# Two Helices on a Basic Surface: Reading Substitutions in a Minibinder

The surface covered here has two parts: the exposed face of a helix, where small residues sit among arginines and a tyrosine, and a nearby loop flanked by lysines. Much of it is positively charged, but it also offers greasy and aromatic footholds. It belongs to the bacterial ferric uptake regulation protein, an iron-responsive regulator of genes. The binder is a 75-residue minibinder that lays two helices across it.

Everything below, structures and outcomes alike, is a computer prediction; no binding was measured in a laboratory.

Target sequence: MENKIFQNFLEKKGLKLTKERIAVLKEVFSFHDHFEPERLYLRIKNSDSKASRASVYRTLNLLVESGLVEKVTRTEKSNVYEHTFGHSHHDHMICDRCGSITEFYSEKLENLQKEICRSNGFDGKSHTLEIRGYCNKCKKIK

Starting binder sequence: NEEEEERKYDQLLADLVAEFLKDAAEFSSPGNPYSSREFIEGLFKDFVDDLEDLYKKANGKSKLVEDLYDVMASQ

Here is the predicted structure of the unmutated complex.
């Protein structure tokens, strides 16, 4: 299913679902939570794929643009990624000091955004919500 | 028509070039741990592969795509 979604996205951009891009897609969807791009690359490198590091990072960016992967910025130099397809939706709280990520789900928030979409005649397909602040540990360092 | 289809492929080419430049700029920033010559060469190789695919899809309908591909392929 995700192969077809990504293939359609690539075709709209004049791009092709190459063997290297398939390998990245498969490995991304083998993660059950967040992952760092270098960890993704090392797993792909160990799996007989010939995808270069640049190709892996570029494909990951394409996956983000397609909506199949979400990029979560922990700090200026630290990003993690997670796929969005086939999982329960989660929102994020991100500590601006240490980069820790707390996932949360609130049925009340989900229902509120659906009501907003409905009352505006909008067909909502997806959303992201990030709350930035300081985790319990980091809020003590004022 | 032929003009509309040429514009379509010209736009796809422009998008491909813009994406390459964006990626090159992103991964060349001082804070990026992967700003090496090999990394940039890998980005360029991927761009050339994508250009080849676009060249085949365009099938002669865009002179810009043909000219750029011919230049890149002759290197």
């Amino acid at each position: 299913m995700e192969n077809k979604i990504f293939q359609n996205f690539l075709e709209k951009k004049g791009l092709k679902l190459t063997k290297e891009r398939i390998a990245v897609l498969k490995e991304v969807f083998s993660f059950h939570d967040h992952f760092e791009p270098e960890r993704l690359y090392l797993r792909i490198k160990n799996s007989d794929s010939k995808a270069s590091r640049a190709s892996v990072y570029r494909t990951l960016n394409l996956l983000v643009e397609s909506g199949l992967v979400e990029k979560v910025t922990r700090t200026e130099k630290s990003n993690v990624y997670e796929h969005t397809f086939g999982h329960s939706h989660h929102d994020h709280m991100i500590c601006d000091r240490c980069g820790s990520i707390t996932e949360f789900y609130s049925e009340k928030l989900e229902n509120l955004q659906k009501e907003i979409c409905r009352s505006n005649g909008f067909d909502g397909k997806s959303h992201t919500l990030e709350i930035r602040g300081y985790c319990n540990k980091c809020k003590k360092i004022k | 028509n032929e003009e509309e289809e040429e514009r379509k492929y010209d736009q796809l080419l422009a998008d491909l070039v813009a994406e390459f430049l964006k990626d090159a700029a992103e991964f060349s920033s001082p804070g990026n741990p992967y700003s090496s010559r090999e990394f940039i060469e890998g980005l360029f190789k991927d761009f050339v592969d994508d250009l080849e695919d676009l060249y085949k899809k365009a099938n002669g309908k865009s002179k810009l795509v043909e000219d750029l591909y011919d230049v890149m392929a002759s290197q």

In the starting model, binder helix 1 ran past target residues Lys13, Tyr57 and Arg58. Helix 2 crossed Arg53, Ala54 and Ser55, then reached the loop at Leu15 and Lys16. Binder acids faced several of the target's basic residues.

Each candidate below carried a few substitutions and was compared with the current lead, the best design up to that point. Only a candidate that came out ahead replaced it. Substitutions made together share their outcome, so credit and blame are often uncertain. Try guessing each result before reading on.

## 1. Leu16Ile and Phe39Trp

Leu16, on binder helix 1, made only slight contact with target Leu15 and Arg58. Phe39, on helix 2, lay against target Arg53, Ala54 and Tyr57. Both substitutions kept a nonpolar side chain but changed its shape.

The candidate was a poorer predicted binder, and the lead stayed unchanged. The model settled on no reliable pose, so new contacts cannot be described. The bulkier tryptophan may have fitted badly, though the pair leaves this open.

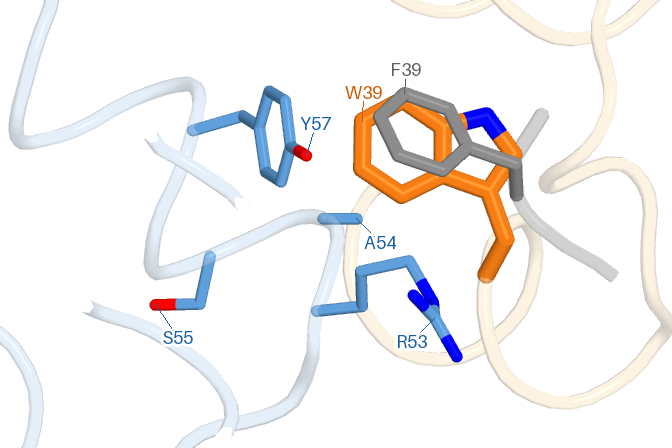
Phe39Trp near target Arg53, Ala54, Ser55 and Tyr57, with the old side chain in gray, the new one in orange and the target's residues in blue. Throughout, dashed lines are the polar contacts of just the one model drawn; the discussion ignores those that don't recur across predictions.

## 2. Asp23Thr and Phe39Lys

Asp23, on binder helix 1, formed a salt bridge with target Arg58. Phe39 held its place over target Arg53, Ala54 and Tyr57. Threonine removed a negative charge; lysine brought in a positive one.

This candidate came out behind in the prediction, leaving the current lead in place. Its pose was too uncertain to read. A likely reason is charge: lysine would sit near target Arg53, while threonine cannot pair with Arg58.

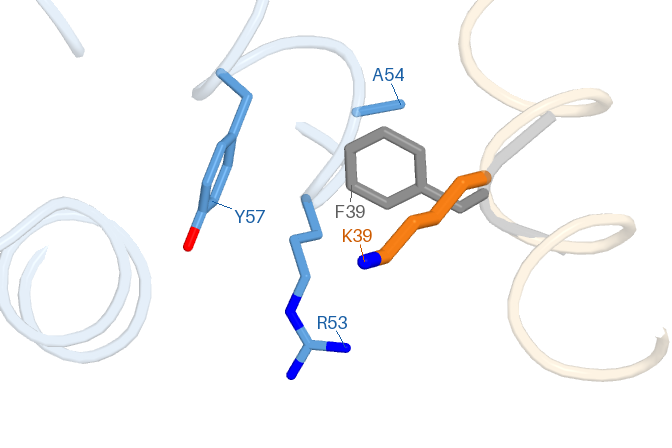
Phe39Lys, with the variant laid onto the earlier design's pose, beside target Arg53, Ala54 and Tyr57.

## 3. Phe39Ile and Asp53Ser

Phe39 again started against target Arg53, Ala54 and Tyr57. Asp53, farther along binder helix 2, lay against target Lys16. Isoleucine is nonpolar but not aromatic; serine is small and uncharged.

In silico, the candidate underperformed the lead, which was retained. No dependable new contacts emerged. Serine gave up a negative charge beside a lysine, which may have contributed, but the effects of the two substitutions cannot be separated.

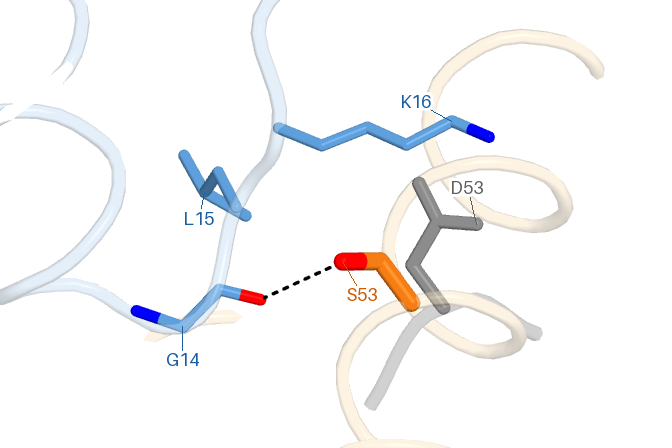
Asp53Ser near target Gly14, Leu15 and Lys16.

## 4. Glu19Arg, Phe27Tyr and Leu43Phe

Glu19, on binder helix 1, sat close to target Glu65, an unfavorable pairing of like charges. Phe27, on the same helix, packed against target Tyr57. Leu43, on helix 2, covered target Ala54.

Despite arginine's opposite charge to Glu65, this was a poorer predicted binder, and nothing was carried forward. The pose was unreliable. Phenylalanine may have been too large beside Ala54, but any of the three could have been responsible.

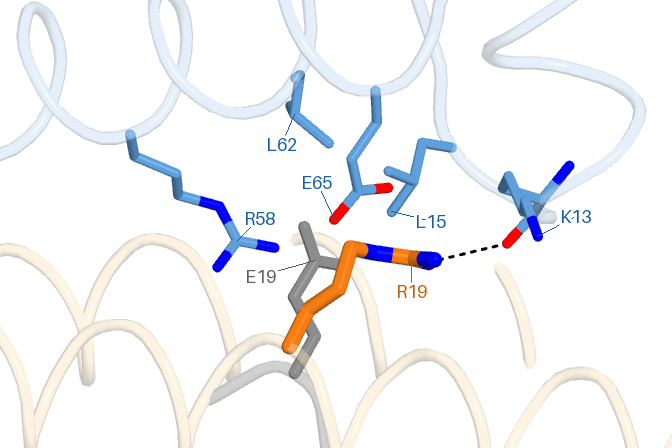
Glu19Arg near target Lys13, Leu15, Arg58, Leu62 and Glu65.

## 5. Leu12Ile and Phe39Met

Leu12, on binder helix 1, rested on target Lys13. Phe39 contacted target Arg53, Ala54 and Tyr57. Methionine is nonpolar, like phenylalanine, but flexible and not aromatic.

The candidate was level with the current lead in the prediction, so the lead did not change. Ile12 moved its contact to target Gly14. Met39 kept Arg53 and Ala54 but lost Tyr57, while binder Tyr34 lost its packing on Arg53 and its hydrogen bond to Tyr57. Methionine's flexibility may have preserved enough nonpolar contact to offset those losses.

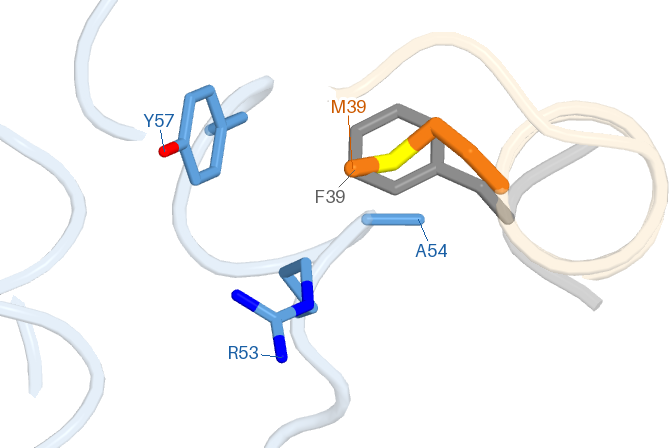
Phe39Met near target Arg53, Ala54 and Tyr57.

## 6. Glu19Val and Glu26Met

Glu19 still faced the like charge of target Glu65. Glu26, also on binder helix 1, formed a salt bridge with target Lys71. Both acids became nonpolar.

The lead survived again: this candidate came out behind in the prediction, without a trustworthy pose. Losing the attraction between Glu26 and Lys71 may have outweighed any relief at position 19, though the pair does not prove it.

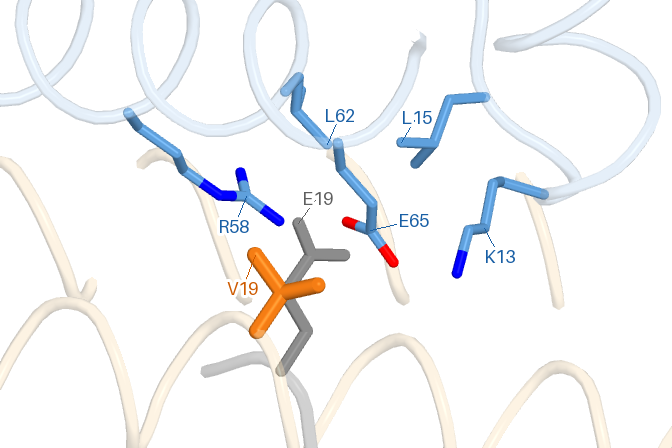
Glu19Val near target Lys13, Leu15, Arg58, Leu62 and Glu65.

## 7. Asp53Thr and Lys57Glu

Asp53 lay against target Lys16. Lys57, near the end of binder helix 2, used its side chain to hydrogen-bond to the backbone of target Leu15. Threonine removed one charge, and glutamate reversed another.

This was a poorer predicted binder, so both original residues stayed. The model offered no firm contacts for the replacements. Losing lysine's hydrogen bond is a plausible cause, but Asp53Thr changed at the same time.

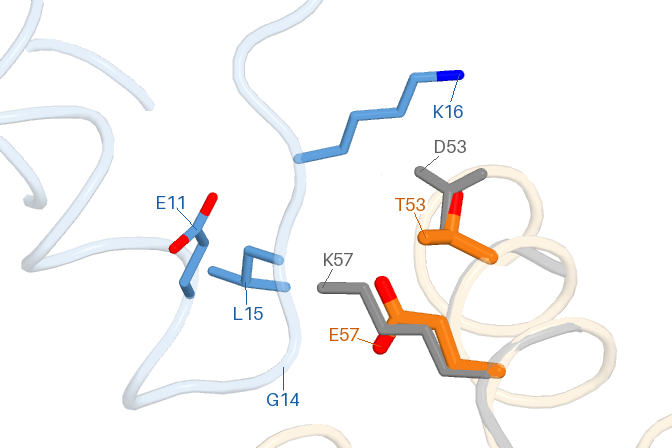
Lys57Glu and Asp53Thr, with the variant laid onto the earlier design's pose, beside target Glu11, Gly14, Leu15 and Lys16.

## 8. Glu19Ser and Phe39Met

Glu19 remained close to target Glu65. Phe39 packed against target Arg53, Ala54 and Tyr57. Here a small, uncharged serine was combined with the methionine seen earlier.

The candidate outperformed the lead in silico and became the current lead, carrying both substitutions forward. Ser19 made only a glancing contact with target Arg58. Met39 kept Arg53 and Ala54, and binder Asp23 gained a hydrogen bond to target Asn61. Binder Tyr34 again lost its packing on Arg53 and its hydrogen bond to Tyr57. Removing the repulsion at Glu65 may have helped, but serine was not tested alone.

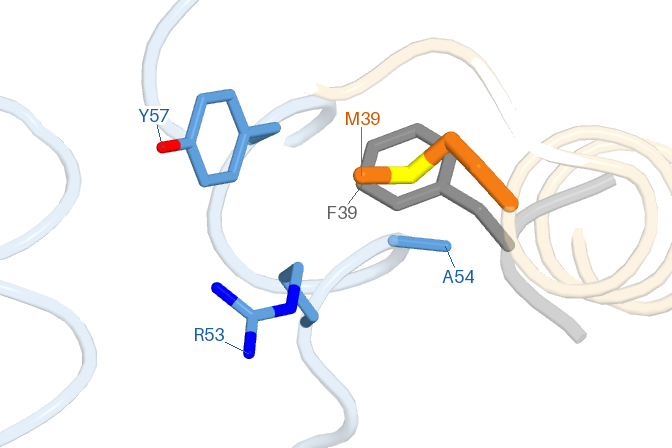
Phe39Met near target Arg53, Ala54 and Tyr57.

## 9. Arg7Lys and Gly42Glu

Arg7, on binder helix 1, had no steady contact with the target. Gly42, on helix 2, only grazed target Ala54. The first substitution preserved charge; the second added a long acidic side chain.

The prediction put this candidate on a par with the lead, which stayed as it was. Glu42 packed against target Ser52 and Ala54, and its side chain hydrogen-bonded to Ala54's backbone. Binder Tyr34 regained Arg53, but Asp23 lost its hydrogen bond to Asn61. The gains and losses may have roughly balanced.

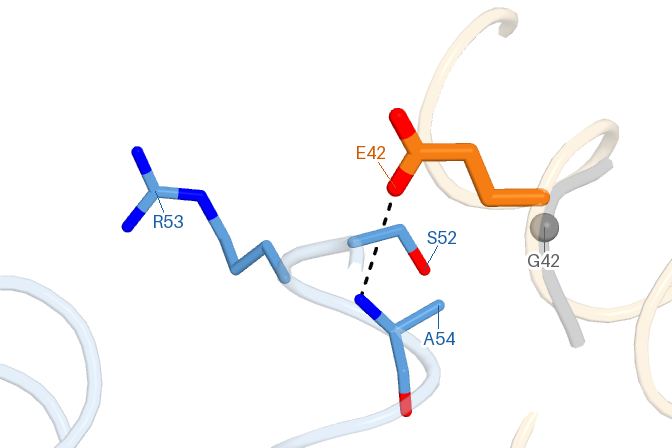
Gly42Glu near target Ser52, Arg53 and Ala54.

## 10. Tyr34Leu and Met39Gly

Tyr34, at the start of binder helix 2, packed against target Glu38 and Tyr57. Met39 covered target Arg53 and Ala54. Glycine left position 39 with no side chain beyond a hydrogen.

This was a far poorer predicted binder, and the lead was kept. No readable pose resulted. Losing Met39's nonpolar contact is a reasonable suspect, with Tyr34Leu a possible contributor.

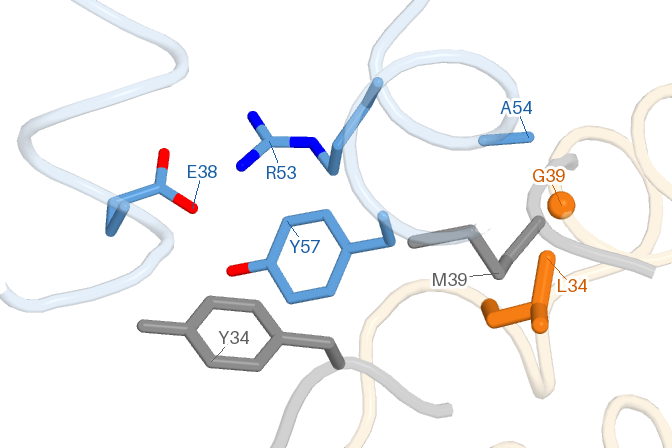
Tyr34Leu and Met39Gly, with the variant laid onto the earlier design's pose, beside target Glu38, Arg53, Ala54 and Tyr57.

## 11. Glu26Gln and Met39Gln

In the current lead, Glu26 only lightly touched target Asn61 and Lys71. Met39 still packed against target Arg53 and Ala54. Both positions received glutamine, which is polar and uncharged.

The candidate came out far behind in the prediction, and neither substitution was adopted. Its contacts could not be read with confidence. Gln39 is similar in length to methionine but much more polar, so a poorer nonpolar contact may explain part of the drop.

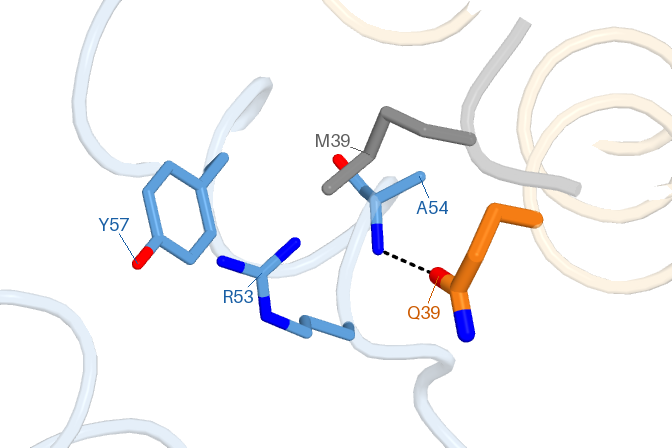
Met39Gln near target Arg53, Ala54 and Tyr57.

## 12. Phe27Tyr, Tyr34Ser and Asp53Tyr

Phe27 packed against target Tyr57. Tyr34 contacted target Glu38 and Tyr57. Asp53 both packed against target Lys16 and formed a salt bridge with it. One aromatic residue gained a hydroxyl, another shrank to serine, and an acid became aromatic.

The candidate was a far better predicted binder and became the current lead with all three substitutions. Tyr27 kept Tyr57, while Ser34 barely reached it. Tyr53 spread across target Gly14, Leu15 and Lys16. Met39 gained Tyr57, and binder Lys57 formed a salt bridge with target Glu11, although Asp23 lost Asn61. Tyr53's broad aromatic contact probably helped, but the trio does not isolate it.

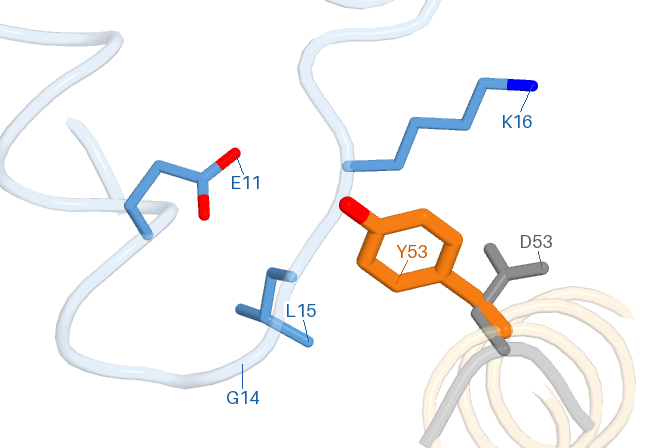
Asp53Tyr near target Glu11, Gly14, Leu15 and Lys16.

## 13. Glu26Lys, Tyr27Glu and Leu43Val

Glu26 no longer had a steady target contact. Tyr27 packed against target Tyr57, and Leu43 against target Ala54. Charge was reversed at position 26 and introduced at 27, while position 43 became smaller.

In silico, this candidate underperformed the lead, which remained. Lys26 and Glu27 made no steady target contacts, and Val43 only grazed Ala54. Binder Asp46 gained a side-chain hydrogen bond to Ser55's backbone. That gain probably did not make up for the weakened nonpolar packing.

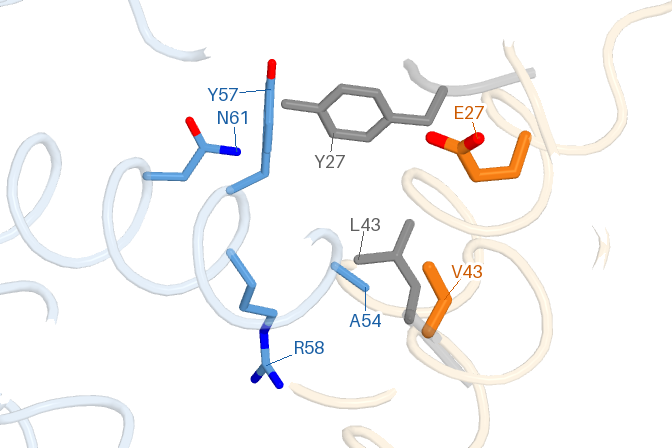
Leu43Val and Tyr27Glu near target Ala54, Tyr57, Arg58 and Asn61.

## 14. Leu16Arg, Glu26Asp and Asp46Gln

Leu16 lightly touched target Leu15 and Arg58. Glu26 lacked a steady contact. Asp46, on binder helix 2, packed against target Ser55.

This was a poorer predicted binder, so the lead held. Arg16 packed against Arg58 despite their like charges, and binder Asp50 lost its salt bridge with that same arginine. Asp26 still made no steady contact; Gln46 stayed on Ser55 and added a hydrogen bond. Crowding positive charge around Arg58 is the likeliest problem.

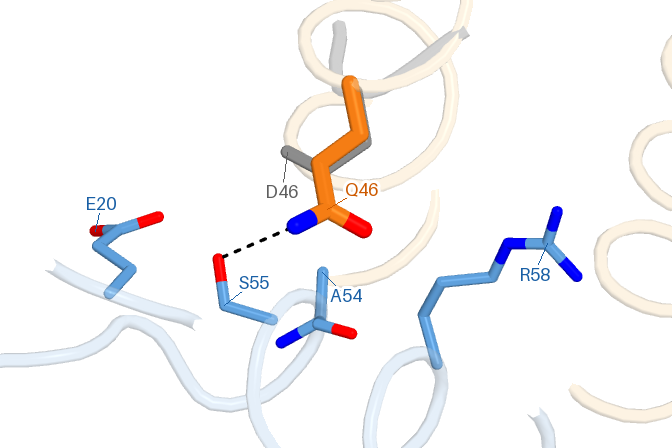
Asp46Gln near target Glu20, Ala54, Ser55 and Arg58.

## 15. Leu16Ile, Tyr27Glu and Leu43Ala

Leu16 had its usual light contact with target Leu15 and Arg58. Tyr27 packed against target Tyr57, and Leu43 against target Ala54. The replacements changed a shape, added a charge and removed bulk, respectively.

The candidate came out far behind in the prediction, and the lead was unchanged. No settled pose was available. Losing nonpolar surface at positions 27 and 43 together may account for much of the drop.

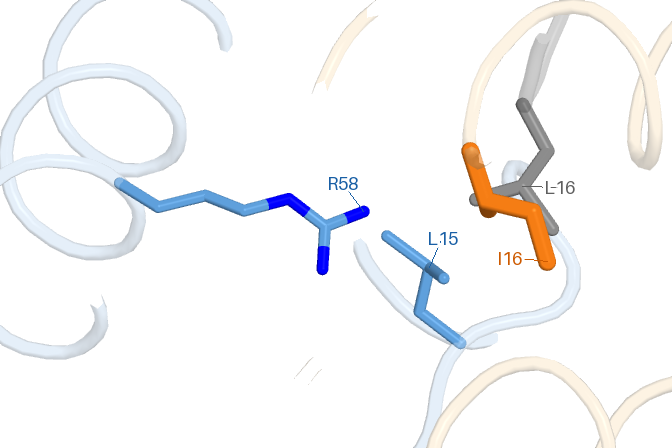
Leu16Ile near target Leu15 and Arg58.

## 16. Leu43Glu and Asp50Phe

Leu43 covered target Ala54. Asp50, on binder helix 2, packed against target Leu15 and formed salt bridges with target Arg21 and Arg58. One substitution added an acid at a nonpolar contact; the other removed an acid facing two arginines.

This was a far poorer predicted binder, and the lead stayed. Its interface could not be resolved. Phenylalanine cannot replace aspartate's salt bridges, and glutamate poorly suits a nonpolar contact, so both may have hurt.

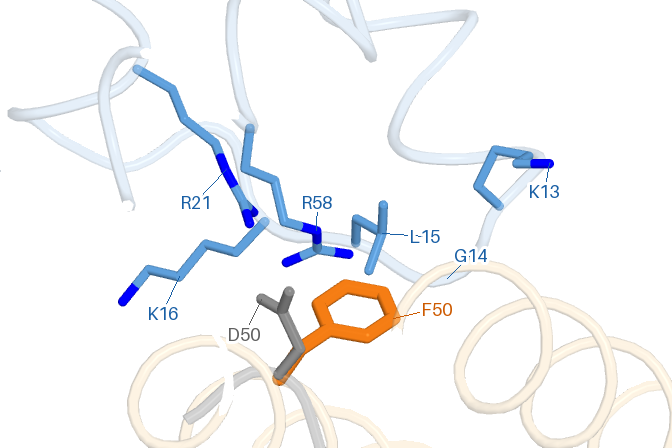
Asp50Phe, with the variant laid onto the earlier design's pose, beside target Lys13, Gly14, Leu15, Lys16, Arg21 and Arg58.

## 17. Leu12Met and Asp23Met

Leu12 packed against target Lys13. Asp23, which had bridged Arg58 in the starting model, now barely touched target Arg58 and Asn61. Both positions on binder helix 1 received methionine.

The candidate came out ahead in the prediction and became the current lead with both substitutions. Met12 reached Lys13 and Gly14; Met23 packed against Tyr57, Arg58 and Asn61. Binder Asp15 formed a salt bridge with Lys13, and Lys57 packed on Gly14. Long, flexible nonpolar side chains probably widened the contact, though their separate shares are unknown.

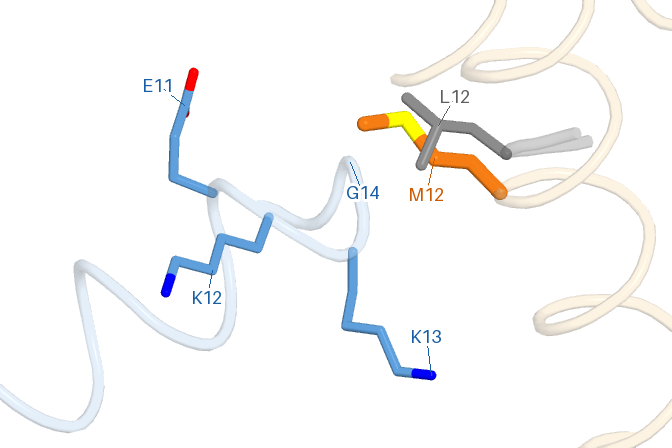
Leu12Met near target Glu11, Lys12, Lys13 and Gly14.

## 18. Leu16Val and Gly42Phe

Leu16 still brushed target Leu15 and Arg58, and Gly42 lightly touched target Ala54. Valine trimmed the first side chain; phenylalanine placed a large ring where there had been almost nothing.

The candidate greatly underperformed the lead in silico, so neither substitution was kept. No reliable pose was produced. The added bulk at position 42 may have disturbed the close approach to Ala54, but Leu16Val could also have contributed.

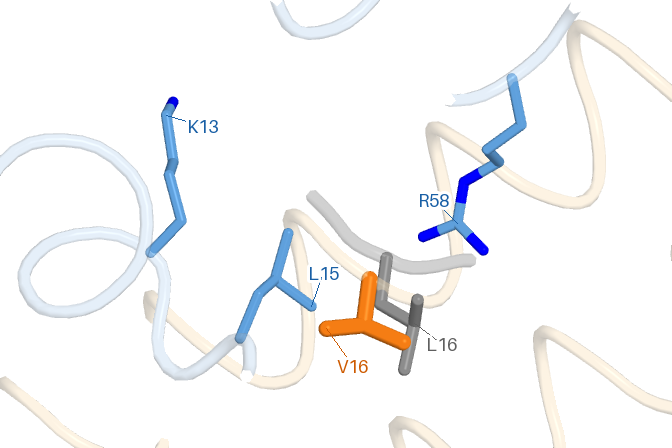
Leu16Val near target Lys13, Leu15 and Arg58.

## 19. Ser34Tyr, Ile40Leu and Lys61Ala

None of the three original residues had a steady target contact. Ser34 and Ile40 lay on binder helix 2, and Lys61 in a loop. The first substitution restored the starting tyrosine.

The prediction showed essentially no change, so the lead stayed. Tyr34 packed against target Glu38, while Leu40 and Ala61 made no steady contacts. One additional contact near the edge of the interface apparently added little.

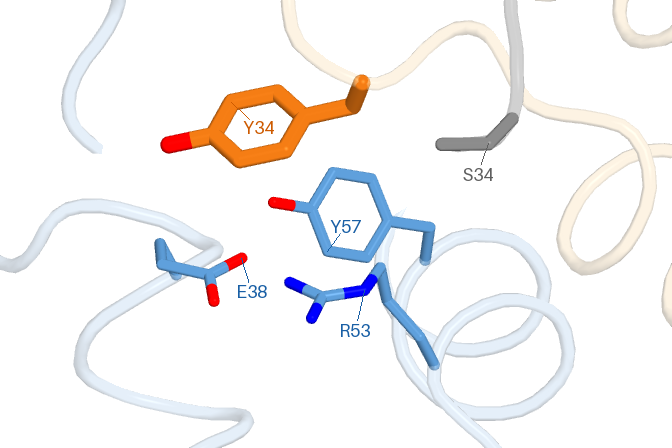
Ser34Tyr, with the old binder laid onto the new pose, beside target Glu38, Arg53 and Tyr57.

## The final design

The best design overall was the lead established by Leu12Met and Asp23Met. It also carried Glu19Ser, Phe27Tyr, Tyr34Ser, Phe39Met and Asp53Tyr, and it was a far better predicted binder than the starting design.

Final binder sequence: NEEEEERKYDQMLADLVASFLKMAAEYSSPGNPSSSREMIEGLFKDFVDDLEYLYKKANGKSKLVEDLYDVMASQ

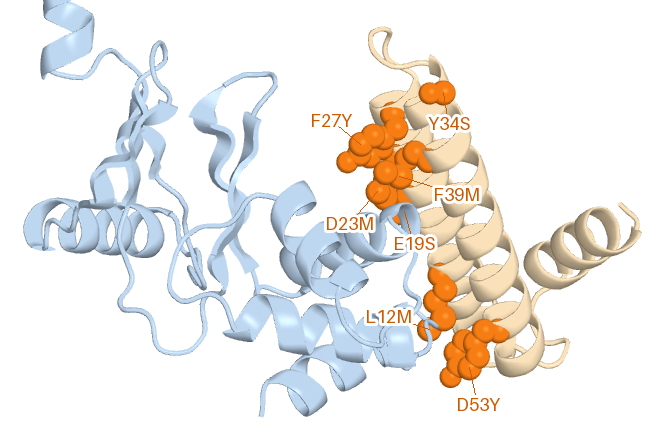
The whole final complex, with the target in pale blue, the binder in pale orange and the side chains that differ from the start shown as orange spheres.

## What this target wants from a binder

The predictions favor nonpolar contact along the target's helix. At binder position 39, methionine served well against Arg53, Ala54 and Tyr57. Candidates with glycine or glutamine there fell far behind, and those with tryptophan, isoleucine or lysine also lagged, always alongside other changes. Position 43 favored leucine over Ala54: phenylalanine, valine, alanine and glutamate all appeared in weaker candidates. An aromatic residue at position 27 suited Tyr57, whereas glutamate appeared only in losing combinations.

At the loop, tyrosine at position 53 covered Gly14, Leu15 and Lys16, while serine and threonine appeared in poorer candidates. Methionines at positions 12 and 23 extended the nonpolar contact, but were tested only as a pair.

Charge still matters where it has a partner. Asp50 faced Arg21 and Arg58, Asp15 paired with Lys13, and Lys57 paired with Glu11. Replacing Asp50 or Lys57 coincided with losses. Avoid adding positive charge near Arg58 or Arg53, and be wary of an acid near Glu65; serine at position 19 was in a winning pair, although valine and arginine were not.

Some positions call for caution. Leu16 touched the target only lightly, yet every candidate that changed it did worse, for reasons the contacts do not settle. Position 42 accepted glutamate without gain, while phenylalanine accompanied a large loss. Position 34 seems permissive between serine and tyrosine. The predictions favor a binder that combines broad nonpolar contact with a few well-placed charges; only experiments can show whether it binds.